# Reading the interface between a minibinder and TsaE

The target was the tRNA threonylcarbamoyladenosine biosynthesis protein TsaE from Chloroflexota: MWSLERPSRAMARVDLVSDSPQETQEFGASLGQLLRGGELICLEGELGSGKTTFIQGIGRGLGVDGPITSPTFTLVNEYRGENLTFYHVDLYRVESRREIIASGLDDLFFGDGVCAIEWAEKAREIVPLERLWVTLRHGGERRRLISLEAQGSTYEEIVGSFQRRLAKR

The starting design was a 74-residue minibinder: MDFDFSELDSMDSREAQRMLRRAARRILEEDDEELLREFLDLYEAVKEGEYPEHADLIEDFYRRIRRKRARRRR

Predicted starting complex, target first:
Amino acid sequence: MWSLERPSRAMARVDLVSDSPQETQEFGASLGQLLRGGELICLEGELGSGKTTFIQGIGRGLGVDGPITSPTFTLVNEYRGENLTFYHVDLYRVESRREIIASGLDDLFFGDGVCAIEWAEKAREIVPLERLWVTLRHGGERRRLISLEAQGSTYEEIVGSFQRRLAKR
Amino acid sequence: MDFDFSELDSMDSREAQRMLRRAARRILEEDDEELLREFLDLYEAVKEGEYPEHADLIEDFYRRIRRKRARRRR
Repeated sequence: MWSLERPSRAMARVDLVSDSPQETQEFGASLGQLLRGGELICLEGELGSGKTTFIQGIGRGLGVDGPITSPTFTLVNEYRGENLTFYHVDLYRVESRREIIASGLDDLFFGDGVCAIEWAEKAREIVPLERLWVTLRHGGERRRLISLEAQGSTYEEIVGSFQRRLAKR
Repeated sequence: MDFDFSELDSMDSREAQRMLRRAARRILEEDDEELLREFLDLYEAVKEGEYPEHADLIEDFYRRIRRKRARRRR
């Protein structure tokens, strides 16, 4: 008697191609619908690679009303989602990890809300080992190459569910 | 008193995260020294190979607790 006993589900990595800002935001929204609070989404990519667009998608998937804008000066913006708080962090102007720790911004990385960080590589040594790392790269004029890399079983399950949603379309 | 870390063996990652978050909050905000000792024992057990499914999660909270307490003590 033979049967499948290996549930497929958890994935460490998925790679995507986006052909427009609209599609980038749709990917973000699909991810946002899978988040329940307590997740950390770290975004890395050059200026104009679509980090903020992806985060706007995440917020929409969480039920955030109103515009989401990058908090370059204030470092963090807080939004109310349907059942949770969404934090949008932008580390572009941060010059050292010491500034992050001194401001207490790292407290958001361990909270009950969803935290999305632009320029997260500046905090690589501070963020939890368990997180989702999203890298956005240019792949052409409107094309973006997006990778989602999970660390930790919760994030692997999120990525697996995300991939299944995409496969339905 | 409200935390039994041996229960981690039966928890999925989301349950474990919630438990550890509550424990860390109590350690840091209420200065619960007994819970801190229990958590440090947990961390030692992890270093000896126990709780492998939650090892990174427990390490993350250990590093957070250590960092926050060092700042308070100067």

The binder's second helix faced target residues around Gly38, Asp112 and Thr154. Its fourth helix ran across a surface mixing the target's hydrophobic Ile101, Phe110 and Leu129 with its acidic Asp106, Asp107 and Glu130.

All structures and binding outcomes here were computed, and none was measured. Each mutant was compared with the parent sequence, meaning the best design up to that point.

## 1. Arg25Tyr

With Arg25Tyr introduced, predicted affinity fell sharply. Arg25, on the binder's second helix, had formed a salt bridge with target Asp112, which neutral tyrosine could not reproduce. The mutant could not be placed reliably on the target, so the cause remained uncertain.

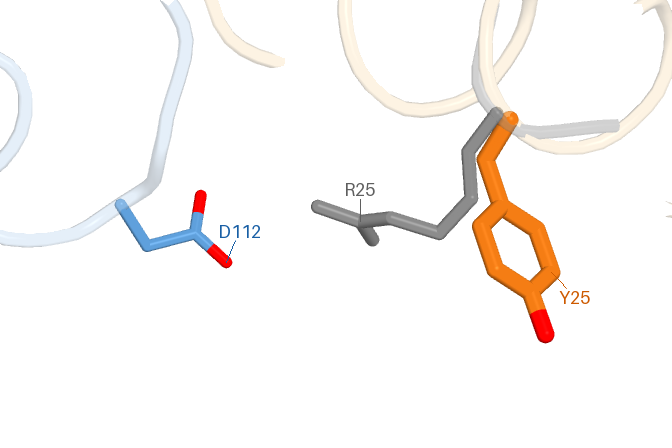
Arg25Tyr laid onto the parent pose near target Asp112, with the old side chain gray, the new one orange and target residues blue. These views use one predicted model apiece and draw its polar contacts as dashes; the text counts only contacts that most of the models share.

## 2. Arg21Lys

The modelled interface after Arg21Lys was plausibly as stable as before. Lysine preserved this second-helix position's salt bridge to target Asp112, while its backbone hydrogen bond moved from target Phe110 to Gly111. Binder Gln17 lost its hydrogen bond to target Gly38. Keeping the charge apparently sufficed here, but the swap was not adopted.

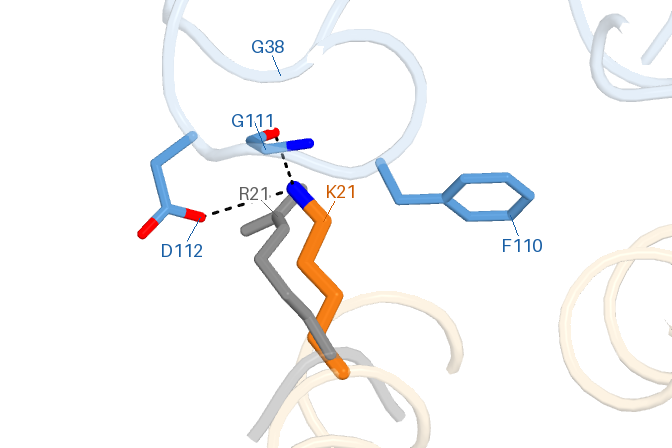
Arg21Lys with target Gly38, Phe110, Gly111 and Asp112.

## 3. Arg64Tyr

Given Arg64Tyr, the binder was expected to bind far better. On the fourth helix, Arg64 had paired with target Asp107 and rested against Phe110. Tyrosine lay against both and hydrogen-bonded to Asp107, while binder Lys68 gained a salt bridge to target Asp106. An aromatic ring with a polar tip probably suited this half-oily, half-acidic patch. The mutant became the parent sequence.

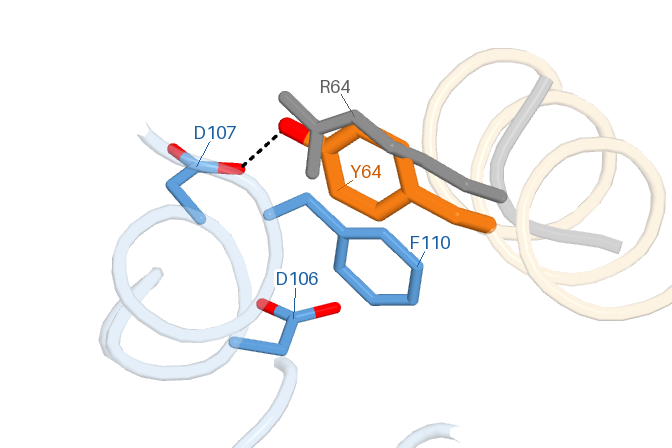
Arg64Tyr with target Asp106, Asp107 and Phe110.

## 4. Val46Ala/Tyr64Leu

With Val46Ala/Tyr64Leu, computed affinity dropped steeply. Leucine still touched target Phe110 but gave up tyrosine's contacts with Asp107, suggesting that hydrophobicity alone was insufficient. Binder position 46, on the third helix, had no steady target contact, although shrinking it could also have loosened the fold.

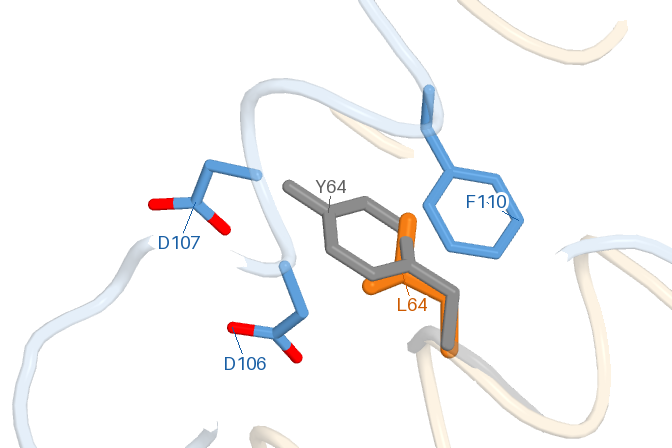
Tyr64Leu with target Asp106, Asp107 and Phe110.

## 5. Arg21Glu

The interface after Arg21Glu was predicted to be far less stable, and no dependable binding arrangement emerged. Arginine had bonded to target Asp112 and the backbone of Gly111. Glutamate probably turned the attraction to Asp112 into repulsion.

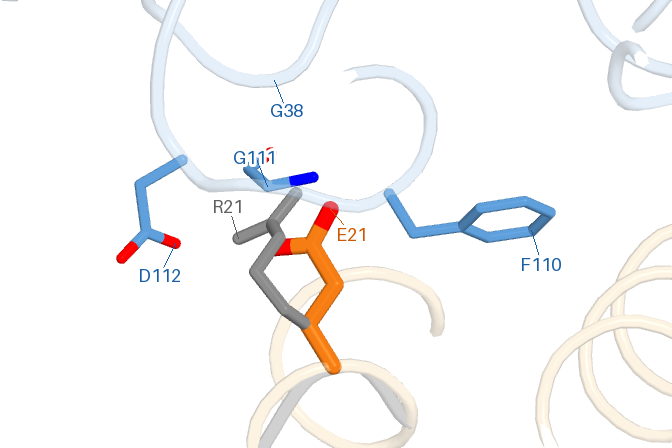
Arg21Glu laid onto the parent pose near target Gly111 and Asp112.

## 6. Glu48Arg/Phe61Tyr

Given Glu48Arg/Phe61Tyr, the binder was expected to bind about as before. Its third-helix position 48 made no lasting target contact, and either ring at fourth-helix position 61 leaned on target Phe110. Neither swap was kept.

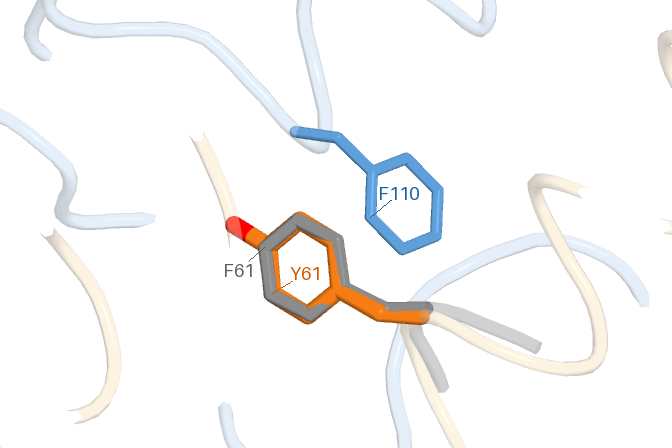
Phe61Tyr beside target Phe110.

## 7. Arg21Lys/Arg63Gln

With Arg21Lys/Arg63Gln introduced, predicted affinity fell. Lysine retained the bonds to target Gly111 and Asp112, but glutamine lost the fourth helix's hydrogen bond to the backbone of target Glu125. Binder Gln17 and Lys68 also released target Gly38 and Asp106, respectively. Either swap could have contributed.

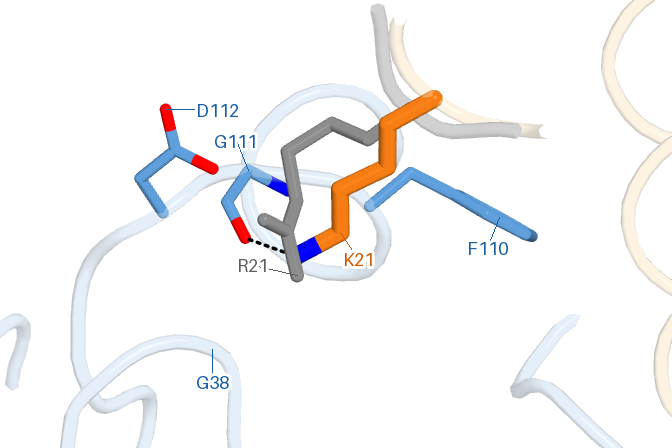
Arg21Lys with target Gly38, Phe110, Gly111 and Asp112.

## 8. Ser13Met/Glu59Met

The modelled interface after Ser13Met/Glu59Met was much less stable. On the second helix, Ser13 had grazed target Ser153 and Thr154, whereas methionine pressed against both and Glu130. On the fourth, position 59 lost a faint contact with target Leu129. These contacts did not explain so large a decline.

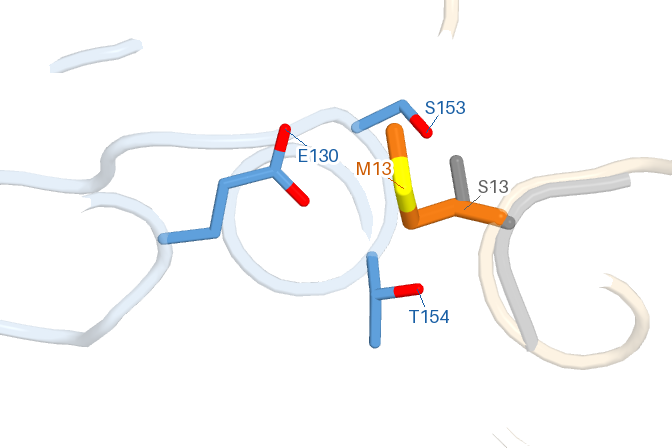
Ser13Met with target Glu130, Ser153 and Thr154.

## 9. Arg25Phe/Leu57Phe

Given Arg25Phe/Leu57Phe, the binder was expected to bind far worse, and its placement became uncertain. Phenylalanine could not replace arginine's salt bridge to target Asp112, while binder Leu57 had only brushed target Glu130. The resemblance to Arg25Tyr suggested that position 25 disfavored aromatic rings, though added bulk at 57 may also have mattered.

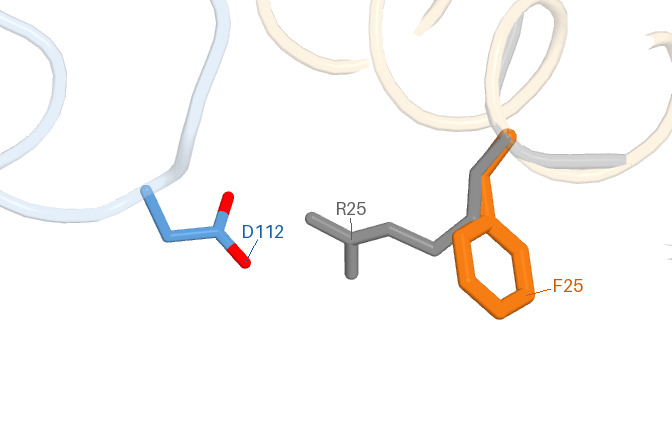
Arg25Phe laid onto the parent pose near target Asp112.

## 10. Arg21Ser/Asp60Val

With Arg21Ser/Asp60Val, computed affinity plunged, leaving no trustworthy model of the complex. Binder Asp60, on the fourth helix, had hydrogen-bonded to the backbone of target Leu129 and Glu130, which valine's side chain could not do. Serine lacked the charge to pair with target Asp112. Both helices plausibly lost an anchor.

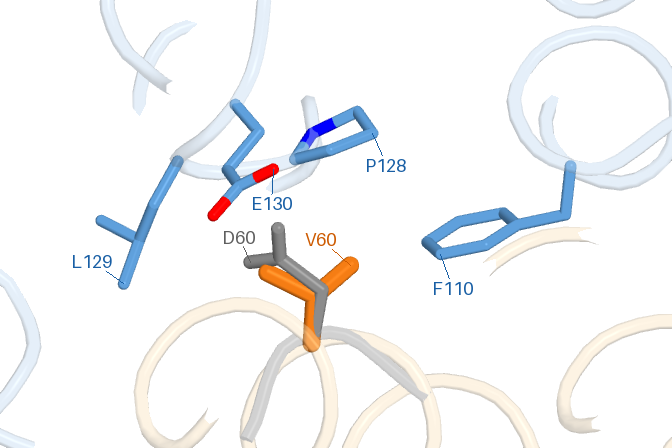
Asp60Val laid onto the parent pose near target Pro128, Leu129 and Glu130.

## 11. Arg21Lys

The interface after Arg21Lys, now alongside binder Tyr64, was predicted to be less stable. Lysine bonded to target Gly111 and Asp112 without arginine's close packing, and binder Gln17 again lost target Gly38. Arginine's broad, flat tip may have fitted better. Because this swap had been neutral in the starting design, its cost seemed to depend on the surrounding sequence.

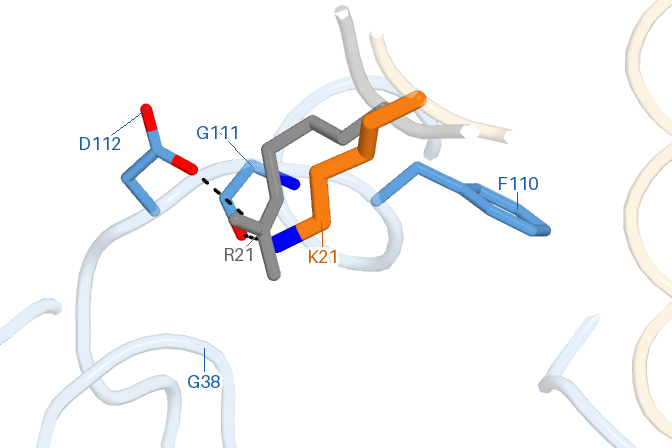
Arg21Lys with target Gly38, Phe110, Gly111 and Asp112.

## 12. Arg21Gln/Asp60Trp

Given Arg21Gln/Asp60Trp, the binder was expected to bind far worse. Glutamine lost the salt bridge to target Asp112, and the binder shifted. Tryptophan settled against target Phe109, Phe110 and Pro128, trading backbone hydrogen bonds to Leu129 and Glu130 for one to Ile126. The new hydrophobic contacts apparently did not repay the polar losses.

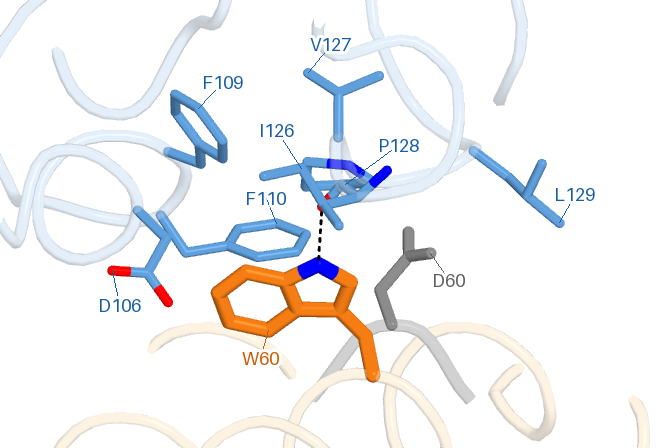
Asp60Trp with target Phe109, Phe110, Ile126 and Pro128.

## 13. Phe61Tyr

With Phe61Tyr alone, predicted affinity held steady. The ring stayed against target Phe110 and added a hydrogen bond to its backbone, perhaps only offsetting the cost of taking the hydroxyl out of water. The parent sequence stood.

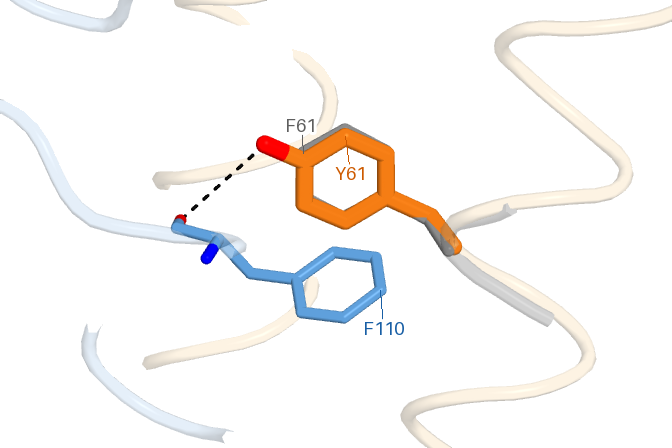
Phe61Tyr beside target Phe110.

## 14. Asp56Asn/Arg71Leu

The modelled interface after Asp56Asn/Arg71Leu was plausibly more stable. Early in the fourth helix, asparagine kept the contacts with target Leu129 and Glu130 while removing a negative charge beside the latter. At the far end, leucine gave up arginine's backbone hydrogen bonds to target Ile101 and Ala102 but stayed against Ile101. Reduced repulsion, a better hydrophobic match, or both could have helped. This mutant became the parent sequence.

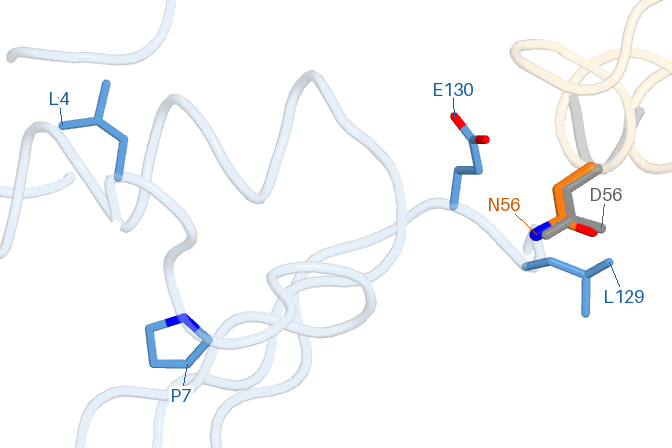
Asp56Asn with target Leu129 and Glu130.

## 15. Arg67Tyr

Given Arg67Tyr, the binder was expected to bind worse. Arginine had lain against target Ile101 and formed a salt bridge with Asp106, whereas tyrosine found no steady partner. The exchange favored at binder position 64 thus did not transfer one helical turn along, where reach and charge probably mattered more.

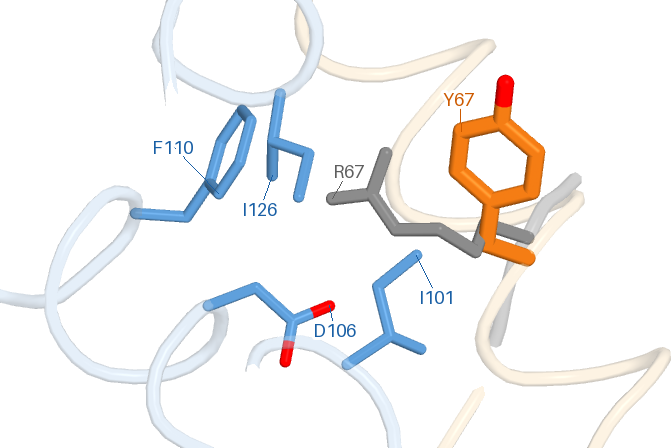
Arg67Tyr with target Ile101 and Asp106.

## 16. Arg22Glu

With Arg22Glu introduced, computed affinity was about unchanged, and the swap was not kept. Neither side chain at this second-helix position engaged the target. Nearby binder Arg25 lost its salt bridge to target Asp112, so losing that bridge may not fully explain the earlier results at position 25.

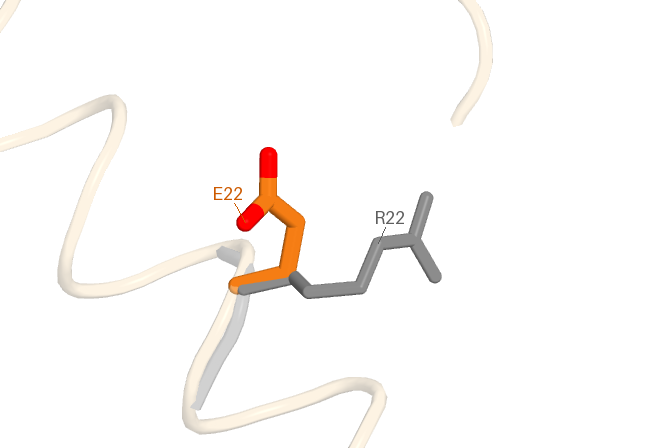
Arg22Glu, with no target residue close enough to draw.

## 17. Glu29Asp/Leu42Ala

The interface after Glu29Asp/Leu42Ala was predicted to be about as stable as before. These positions, on the binder's second and third helices, had no persistent target contact before or after, which likely explained their tolerance. Neither swap was carried forward.

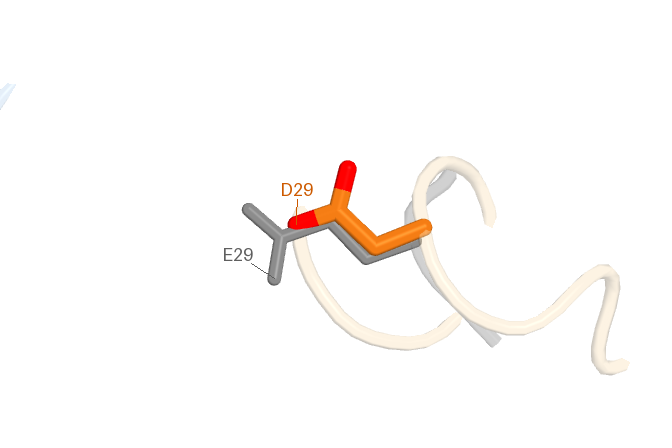
Glu29Asp, with no target residue close enough to draw.

## 18. Phe61Tyr

Given Phe61Tyr, the updated parent sequence was expected to bind no differently. Tyrosine again hydrogen-bonded to the backbone of target Phe110, while binder Arg21 lost its bond to target Gly111. Phenylalanine was retained.

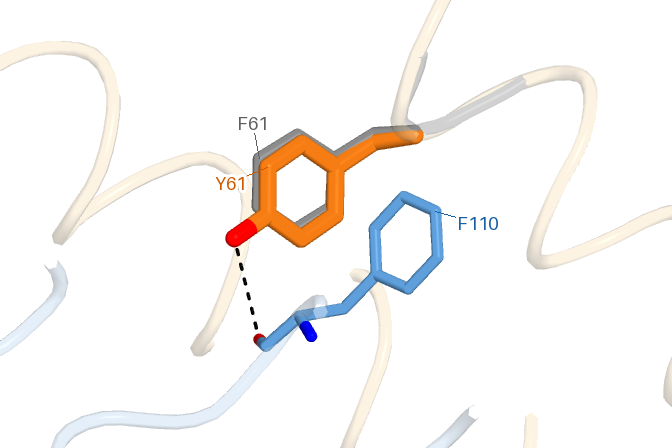
Phe61Tyr beside target Phe110.

## What TsaE wanted from a binder

The best design carried Asp56Asn/Arg64Tyr/Arg71Leu and was predicted to bind far better than the start, with a confidently modelled interface: MDFDFSELDSMDSREAQRMLRRAARRILEEDDEELLREFLDLYEAVKEGEYPEHANLIEDFYRYIRRKRALRRR

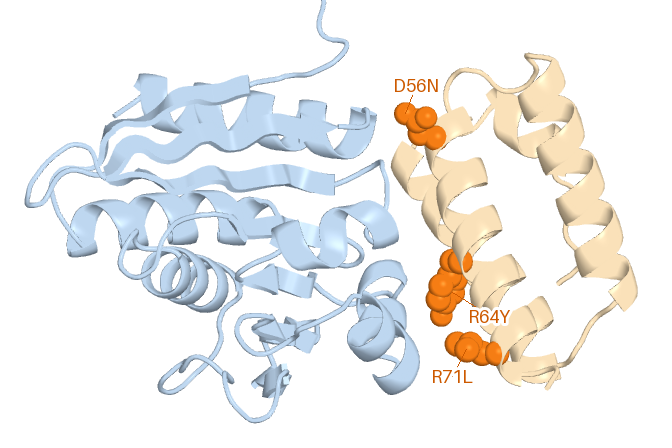
The final complex, with the target pale blue, the binder pale orange and side chains that differ from the start as orange spheres.

On the binder's second helix, the predictions favored arginines at 21 and 25, facing the target loop around Asp112. On the fourth, they favored Asp60 against the backbone of target Leu129 and Glu130, phenylalanine or tyrosine at 61 against target Phe110, and Arg67 reaching target Asp106. The clearest single gain came from Tyr64, which joined target Phe110 and Asp107. Uncharged Asn56 near target Glu130 and hydrophobic Leu71 against target Ile101 were favored as a pair.

The predictions went against mutants that removed or reversed the charge at binder position 21, put aromatic rings at 25 or 67, or carried the methionine pair at 13 and 59. Hydrophobic replacements at 60 and leucine at 64 also fared poorly, though each was tried only alongside another swap. Overall, the models favored covering the target's hydrophobic patches while still giving its acidic side chains and exposed backbone polar partners.